Design review of a nanobody against the Bertelyvirus tape measure protein

The target was the tape measure protein of Bertelyvirus, or possibly one domain of it. The site was a loop rich in glutamate, glycine and hydrophobic residues, together with parts of nearby helices.

Target sequence: MLSRQTRTQHIVLVTVDPAKFTPEFMEEFRAHFFDYETIEEHIEHLGSLYGRGVIEGFPHEFIEGYGVAKEMGISFKTLVEQTELLYDYEEVEIRP

Starting nanobody: QVQLQESGGGLVQAGGSLRLSCAASGRTDSIWVIGWFRQAPGKEREFVAAVRWDTGFTYNADSVKGRFTISRDNAKNTVSLQMNSLKPEDTAVYYCAAIDKGSPRRSEFDYWGQGTQVTVSS

Computed backbone of the complex, before any changes:
Amino acid sequence: MLSRQTRTQHIVLVTVDPAKFTPEFMEEFRAHFFDYETIEEHIEHLGSLYGRGVIEGFPHEFIEGYGVAKEMGISFKTLVEQTELLYDYEEVEIRP
Amino acid sequence: QVQLQESGGGLVQAGGSLRLSCAASGRTDSIWVIGWFRQAPGKEREFVAAVRWDTGFTYNADSVKGRFTISRDNAKNTVSLQMNSLKPEDTAVYYCAAIDKGSPRRSEFDYWGQGTQVTVSS
Repeated sequence: MLSRQTRTQHIVLVTVDPAKFTPEFMEEFRAHFFDYETIEEHIEHLGSLYGRGVIEGFPHEFIEGYGVAKEMGISFKTLVEQTELLYDYEEVEIRP
Repeated sequence: QVQLQESGGGLVQAGGSLRLSCAASGRTDSIWVIGWFRQAPGKEREFVAAVRWDTGFTYNADSVKGRFTISRDNAKNTVSLQMNSLKPEDTAVYYCAAIDKGSPRRSEFDYWGQGTQVTVSS
């Protein structure tokens, strides 16, 4: 058996239209999906979905909770995507 | 594997109402999201409304919010679009469209009806 560790970094630019994140939208999203209080939490969520490949980031993409991305002013840009092989066990130390 | 058939289009005067219906058949248990798009001559196809099949959660484009209501009847495998306070700019071909649960991308409406014409006269 051969095992190796890798580390992947994603830096993504998430753009939204804040006018689309109305109080009504925010309340409805909290009631049905996740308890997000700020637009920044939504941006973080969207960035995670995009960086992990859960969504592709196309303009007409349907995103659960948001609908068609373009209708919400949602767009994405990958700034960094890189993976490296780890040879040093420092990256896996369990910290107290 | 899902077939969609629209009905209810027609000619109506501005300020009037119209109800569109979409009958789904085939593997309807595989539908994730179903809804409506429209396309006016010389314009790009645009999103109108959608509903999450299993939960009934709805999505509406800003241009129709407050005027159009999407609803589902899972017992009859139908989705309806109630269109009130119609305006000439609502004139378009309306398409029923659906996203399959099994789609690898879940991002694309993969199934489309043939469309039904809605014409709103001033």

Numbering is sequential along each chain and follows no antibody scheme. All structures and effects on binding were computed, not measured.

At the start, binder W32, V33, Y59, I99 and F109 gathered around target F62. Binder R52 formed a salt bridge with target E64, and binder F57 lay against target E28, H32 and F33. Each trial modified the best design so far, called the parent.

Introduced into the starting design, W32->I + F109->V produced a large predicted loss in binding. Both aromatic side chains had rested on target F62, and the tryptophan also on E64. The variant could not be placed reliably, so lost packing was only a plausible cause.

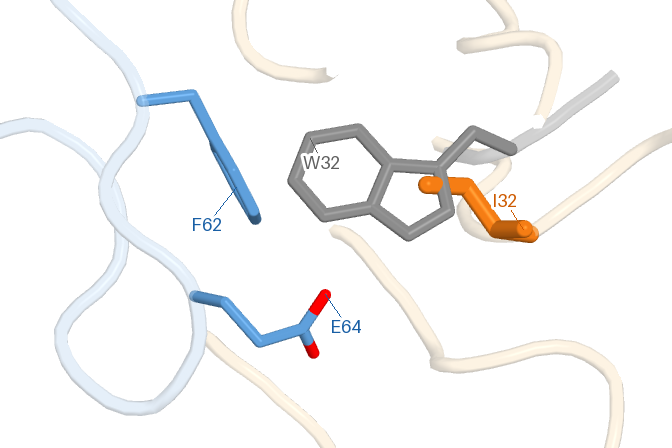
Binder W32->I near target F62 and E64, with the old side chain gray, the new one orange and target residues blue. Here and below, any dashes link polar atoms that lie close in one sampled model; the text goes by what most predictions agree on, which may be fewer bonds.

Against the same parent, W32->R + R106->Y was predicted to bind better, and was carried forward. The pose shifted, and binder R32 formed a salt bridge with target E64. Where binder R106 had only grazed target F62, the tyrosine packed against H45, L49, V54 and E64, with a backbone hydrogen bond to E64. Charge pairing and ring burial may both have helped, but their shares could not be separated.

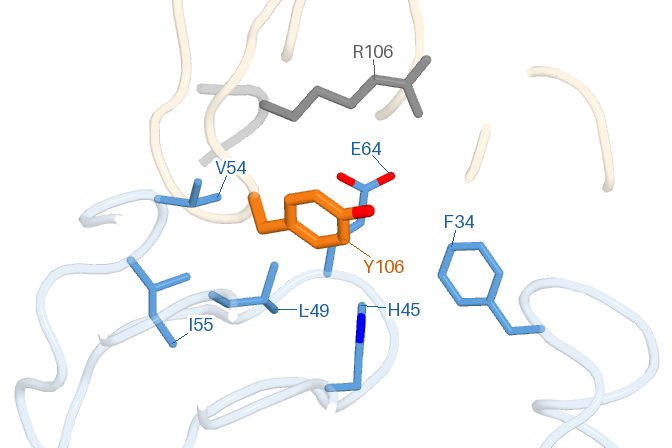
Binder R106->Y among target H45, L49, V54 and E64, with the old binder laid onto the new pose.

R52->Q + I99->P appeared to hurt modelled binding badly. In the parent, binder R52 lay on target F33 and hydrogen-bonded to the backbone of target H32, whereas glutamine bonded to E64. Proline gave up the isoleucine's faint contact with target F62 and E64. The pose moved and binder R32 lost its salt bridge, which may explain part of the damage.

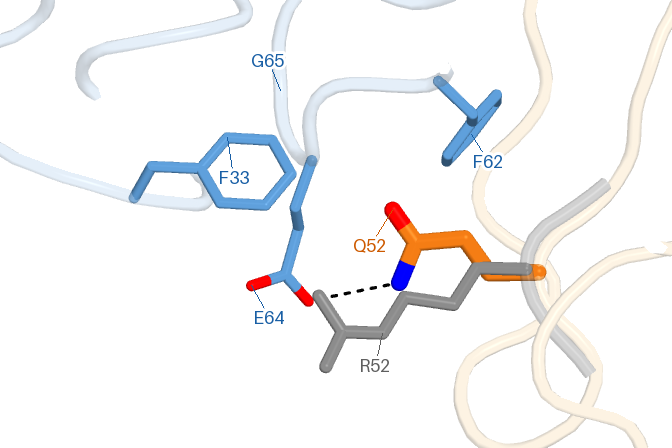
Binder R52->Q near target F33 and E64, with the old binder laid onto the new pose.

With T55->D + Y59->L built in, the nanobody was predicted to be a looser partner. The aspartate added a hydrogen bond to target H32. Leucine stayed on the target loop around F62 but lost the tyrosine's contact with E64 and G67 and its hydrogen bond to the G65 backbone, perhaps outweighing that addition.

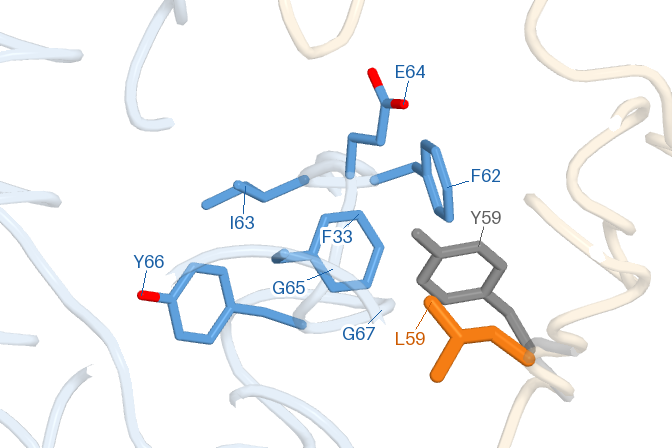
Binder Y59->L beside the target loop from F62 to G67.

In the parent, G102->A + E108->R produced a predicted gain in binding, and both replacements were kept. Neither CDR3 position touched the target consistently before or after, so contacts did not explain the gain. Alanine might have stiffened the loop, or arginine suited the acidic target at a distance.

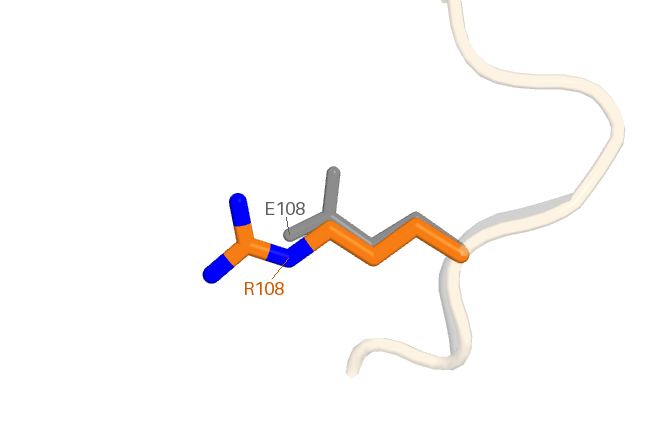
Binder E108->R, with no target residue close enough to draw.

Compared with this new parent, R32->H + P104->L was far worse in predicted binding. Histidine traded the salt bridge to target E64 for a hydrogen bond, while leucine, like proline, only brushed target V54. Binder R105 also lost its packing on V54, and binder Y106 a backbone hydrogen bond it had by then formed there. Lost charge or a disturbed CDR3 could have been responsible.

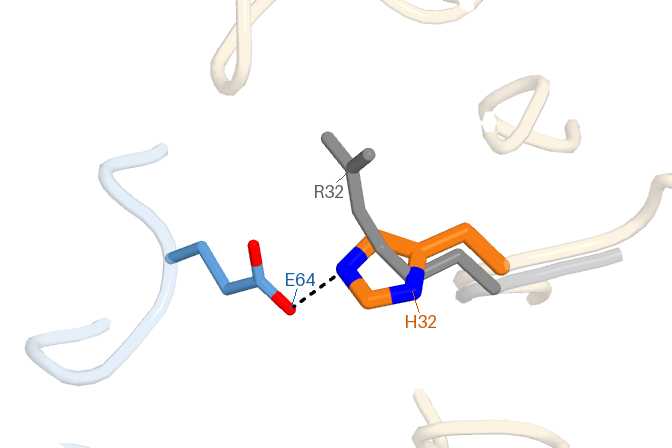
Binder R32->H beside target E64.

R105->H seemed to help modelled binding and joined the parent. Arginine had packed on target V54 and paired with E56, whereas histidine only skimmed G53, V54 and E64. Binder Y59 gained contact with target Y66, and binder Y106 stopped packing on V54. These contacts offered no clear reason for the improvement.

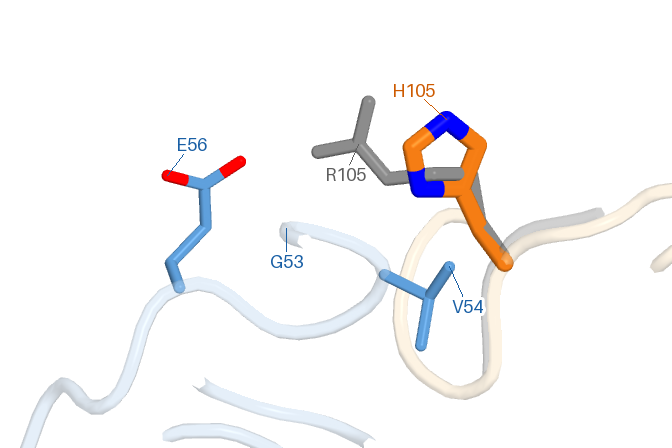
Binder R105->H near target G53, V54 and E56.

Carrying V33->Y, the nanobody was expected to bind much more loosely. Tyrosine kept the valine's contact with target E64 and added F62, but binder F57, Y59 and Y106 lost their packing on target F33, E64 and H45, respectively. The larger ring probably crowded its neighbors.

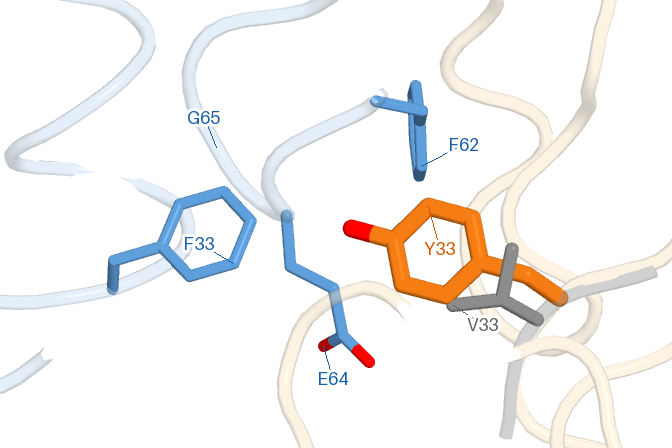
Binder V33->Y among target F33, F62, E64 and G65.

Introducing V33->R + S107->H caused a large computed loss in binding. Valine had sat against target E64, and serine had hydrogen-bonded to target E61. Both replacements added bulk where room may have been scarce, but there was no dependable pose in which to check this.

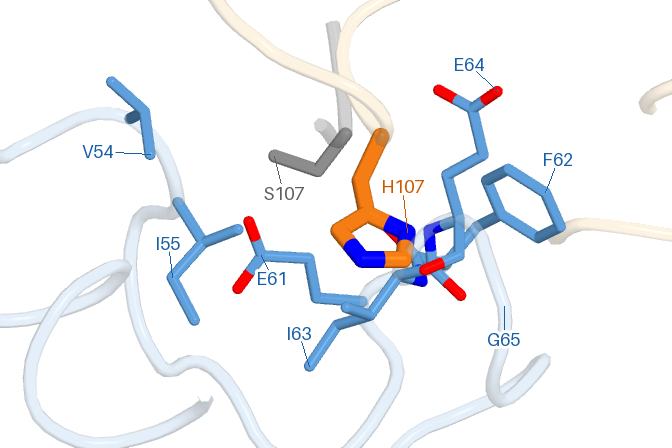
Binder S107->H near target E61 and F62, with the variant laid onto the parent's pose.

Relative to the parent, R32->F + Y106->R was predicted to bind worse. Phenylalanine lay on target F62, and the former salt bridge from that position to E64 was gone. Arginine left the tyrosine's patch at target H45 and L49 and hardly reached F62. The pose shifted and several starting contacts returned, suggesting that binder R32, Y106 or both had held the newer arrangement.

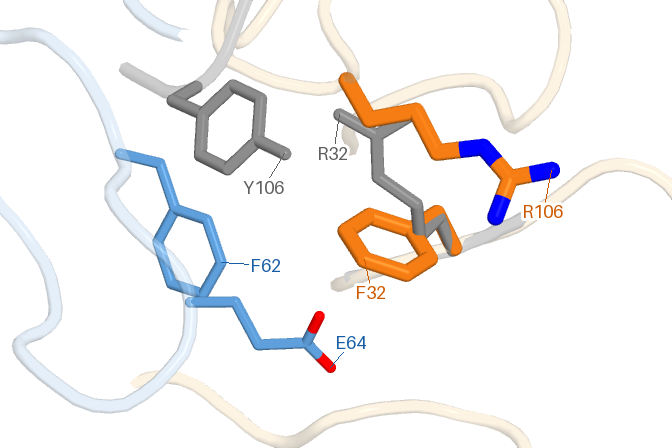
Binder R32->F + Y106->R near target F62 and E64, with the old binder laid onto the new pose.

On its own, F109->V appeared to weaken modelled binding. Valine did not maintain the ring's contact with target F62, probably because it was too short, and binder Y59 lost touch with target Y66.

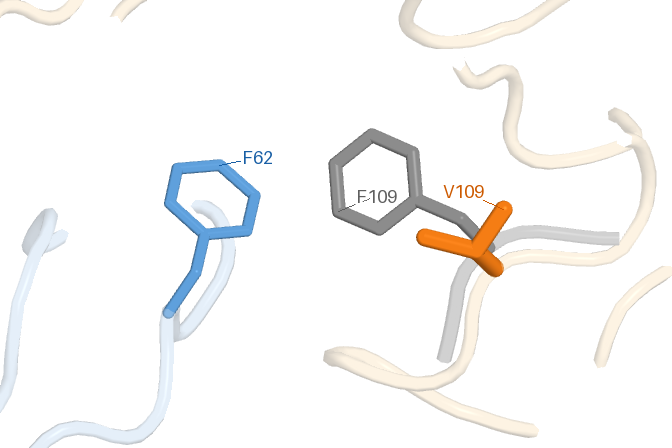
Binder F109->V beside target F62.

H105->R + Y106->R made the nanobody a much looser partner in the prediction. Binder R105 recovered its salt bridge to target E56. Binder R106 kept the backbone hydrogen bonds to target V54 and E64 and paired with the E64 carboxylate, but no longer covered H45 and L49. Reversing the earlier histidine gain presumably cost something, and the size of the loss suggested that added charge could not replace the ring's packing.

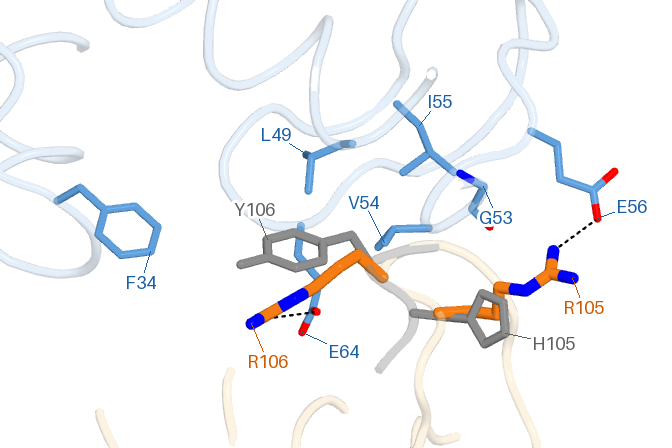
Binder H105->R + Y106->R among target L49, V54, E56 and E64.

Placed in the parent, P104->T produced essentially no change in predicted binding and was not kept. Threonine, like proline, scarcely met target V54, consistent with a peripheral position. Binder Y106 lost contact with target H45 at no evident cost.

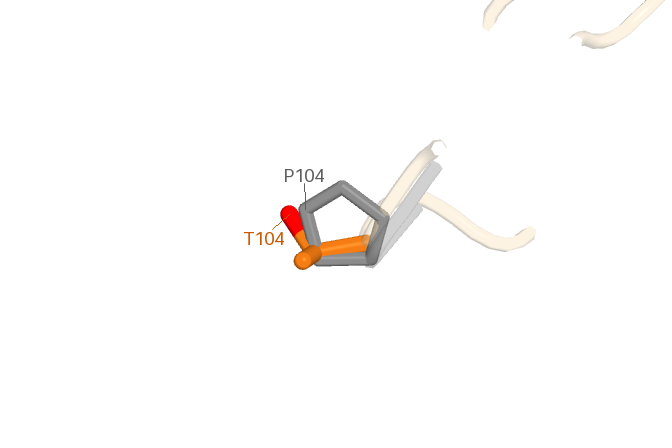
Binder P104->T, with no target residue near enough to draw.

Set against the parent, P104->I + S107->F was computed to bind far worse. Isoleucine remained at the fringe of target V54. Phenylalanine spread over target V54, I55, E56 and E61 but could not make the serine's hydrogen bond to E61. A small polar residue may suit this spot better, although neither replacement was tested alone.

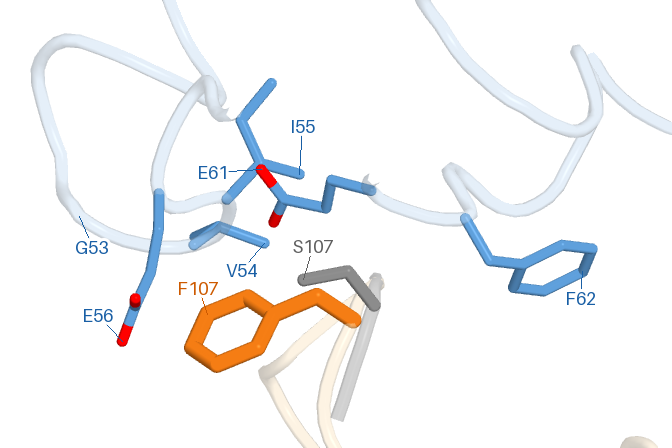
Binder S107->F among target V54, I55, E56 and E61.

F57->Y seemed neutral for modelled binding, and the parent was retained. Either ring lay against target E28, H32 and F33, so the hydroxyl apparently added little. Binder T55 lost its contact with target H32.

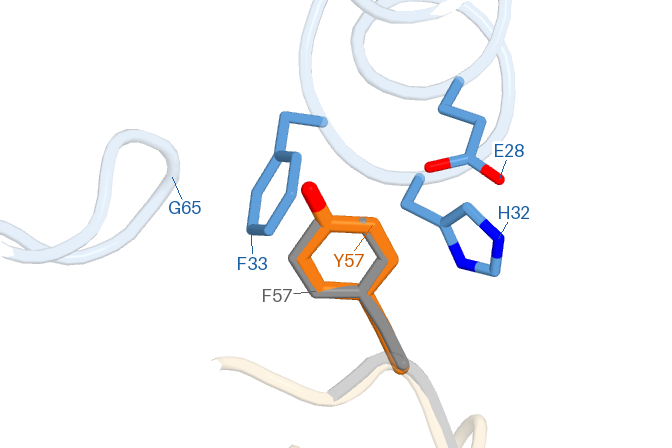
Binder F57->Y beside target E28, H32 and F33.

With R32->E + F109->L, the nanobody was expected to be a far weaker partner. Glutamate put a negative charge where arginine had paired with target E64, and leucine removed the ring that had met target F62. Repulsion and poorer packing were reasonable guesses, since no trustworthy pose emerged.

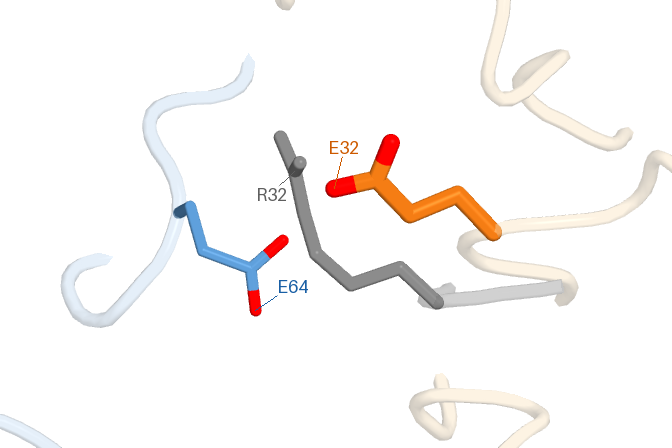
Binder R32->E beside target E64.

Introduced into the parent, F109->G produced a large predicted loss in binding. Its contact with target F62 disappeared, and binder F57 came away from target F33. Glycine cost more than valine had, perhaps because it removed all side-chain support and loosened CDR3.

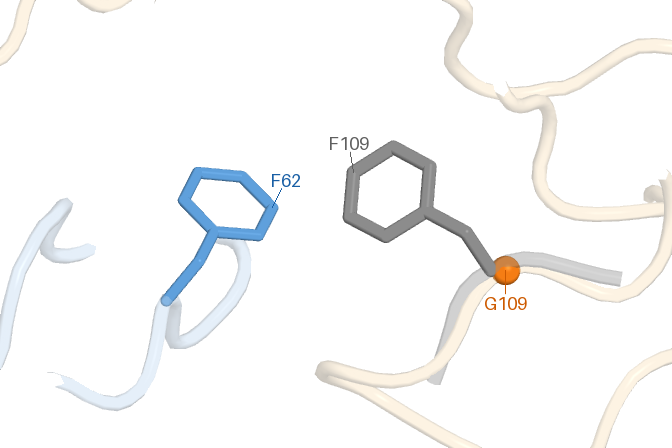
Binder F109->G beside target F62.

The best design carried W32->R + G102->A + R105->H + R106->Y + E108->R. It was predicted to bind far better than the start, with a confidently modelled interface.

Final sequence: QVQLQESGGGLVQAGGSLRLSCAASGRTDSIRVIGWFRQAPGKEREFVAAVRWDTGFTYNADSVKGRFTISRDNAKNTVSLQMNSLKPEDTAVYYCAAIDKASPHYSRFDYWGQGTQVTVSS

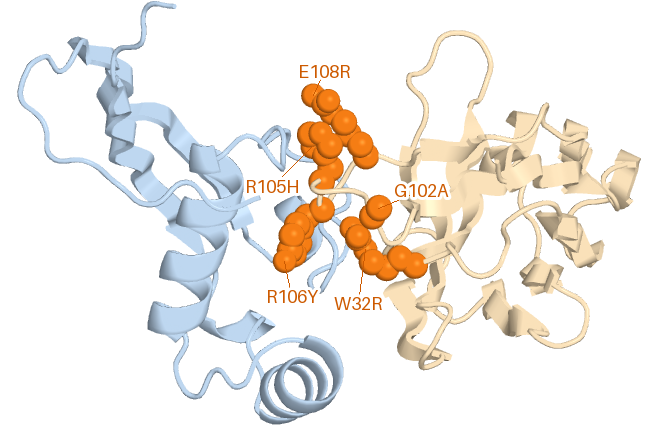
The whole final complex, with the target pale blue, the binder pale orange and side chains that differ from the start as orange spheres.

Overall, the predictions favored a binder built around target F62 and E64. Aromatic rings at binder positions 47, 59 and 109 surrounded F62, with Y59 also bonding to the target G65 backbone. A positive charge at binder position 32 complemented E64, while binder Y106 covered target H45 and L49 and bonded through its backbone to V54 and E64. Binder R52 and either phenylalanine or tyrosine at 57 held target H32 and F33. Small side chains appeared to suit binder positions 33 and 107, the latter with a hydroxyl for target E61. Binder H105 and the pair A102 and R108 were also favored, for unclear reasons.

The predictions argued against enlarging binder V33 or shrinking F109 and, on the weaker evidence of paired replacements, against giving up R32, R52, Y59, Y106 or S107. Extra contacts and salt bridges were a poor guide to predicted binding when they came at the expense of these interactions.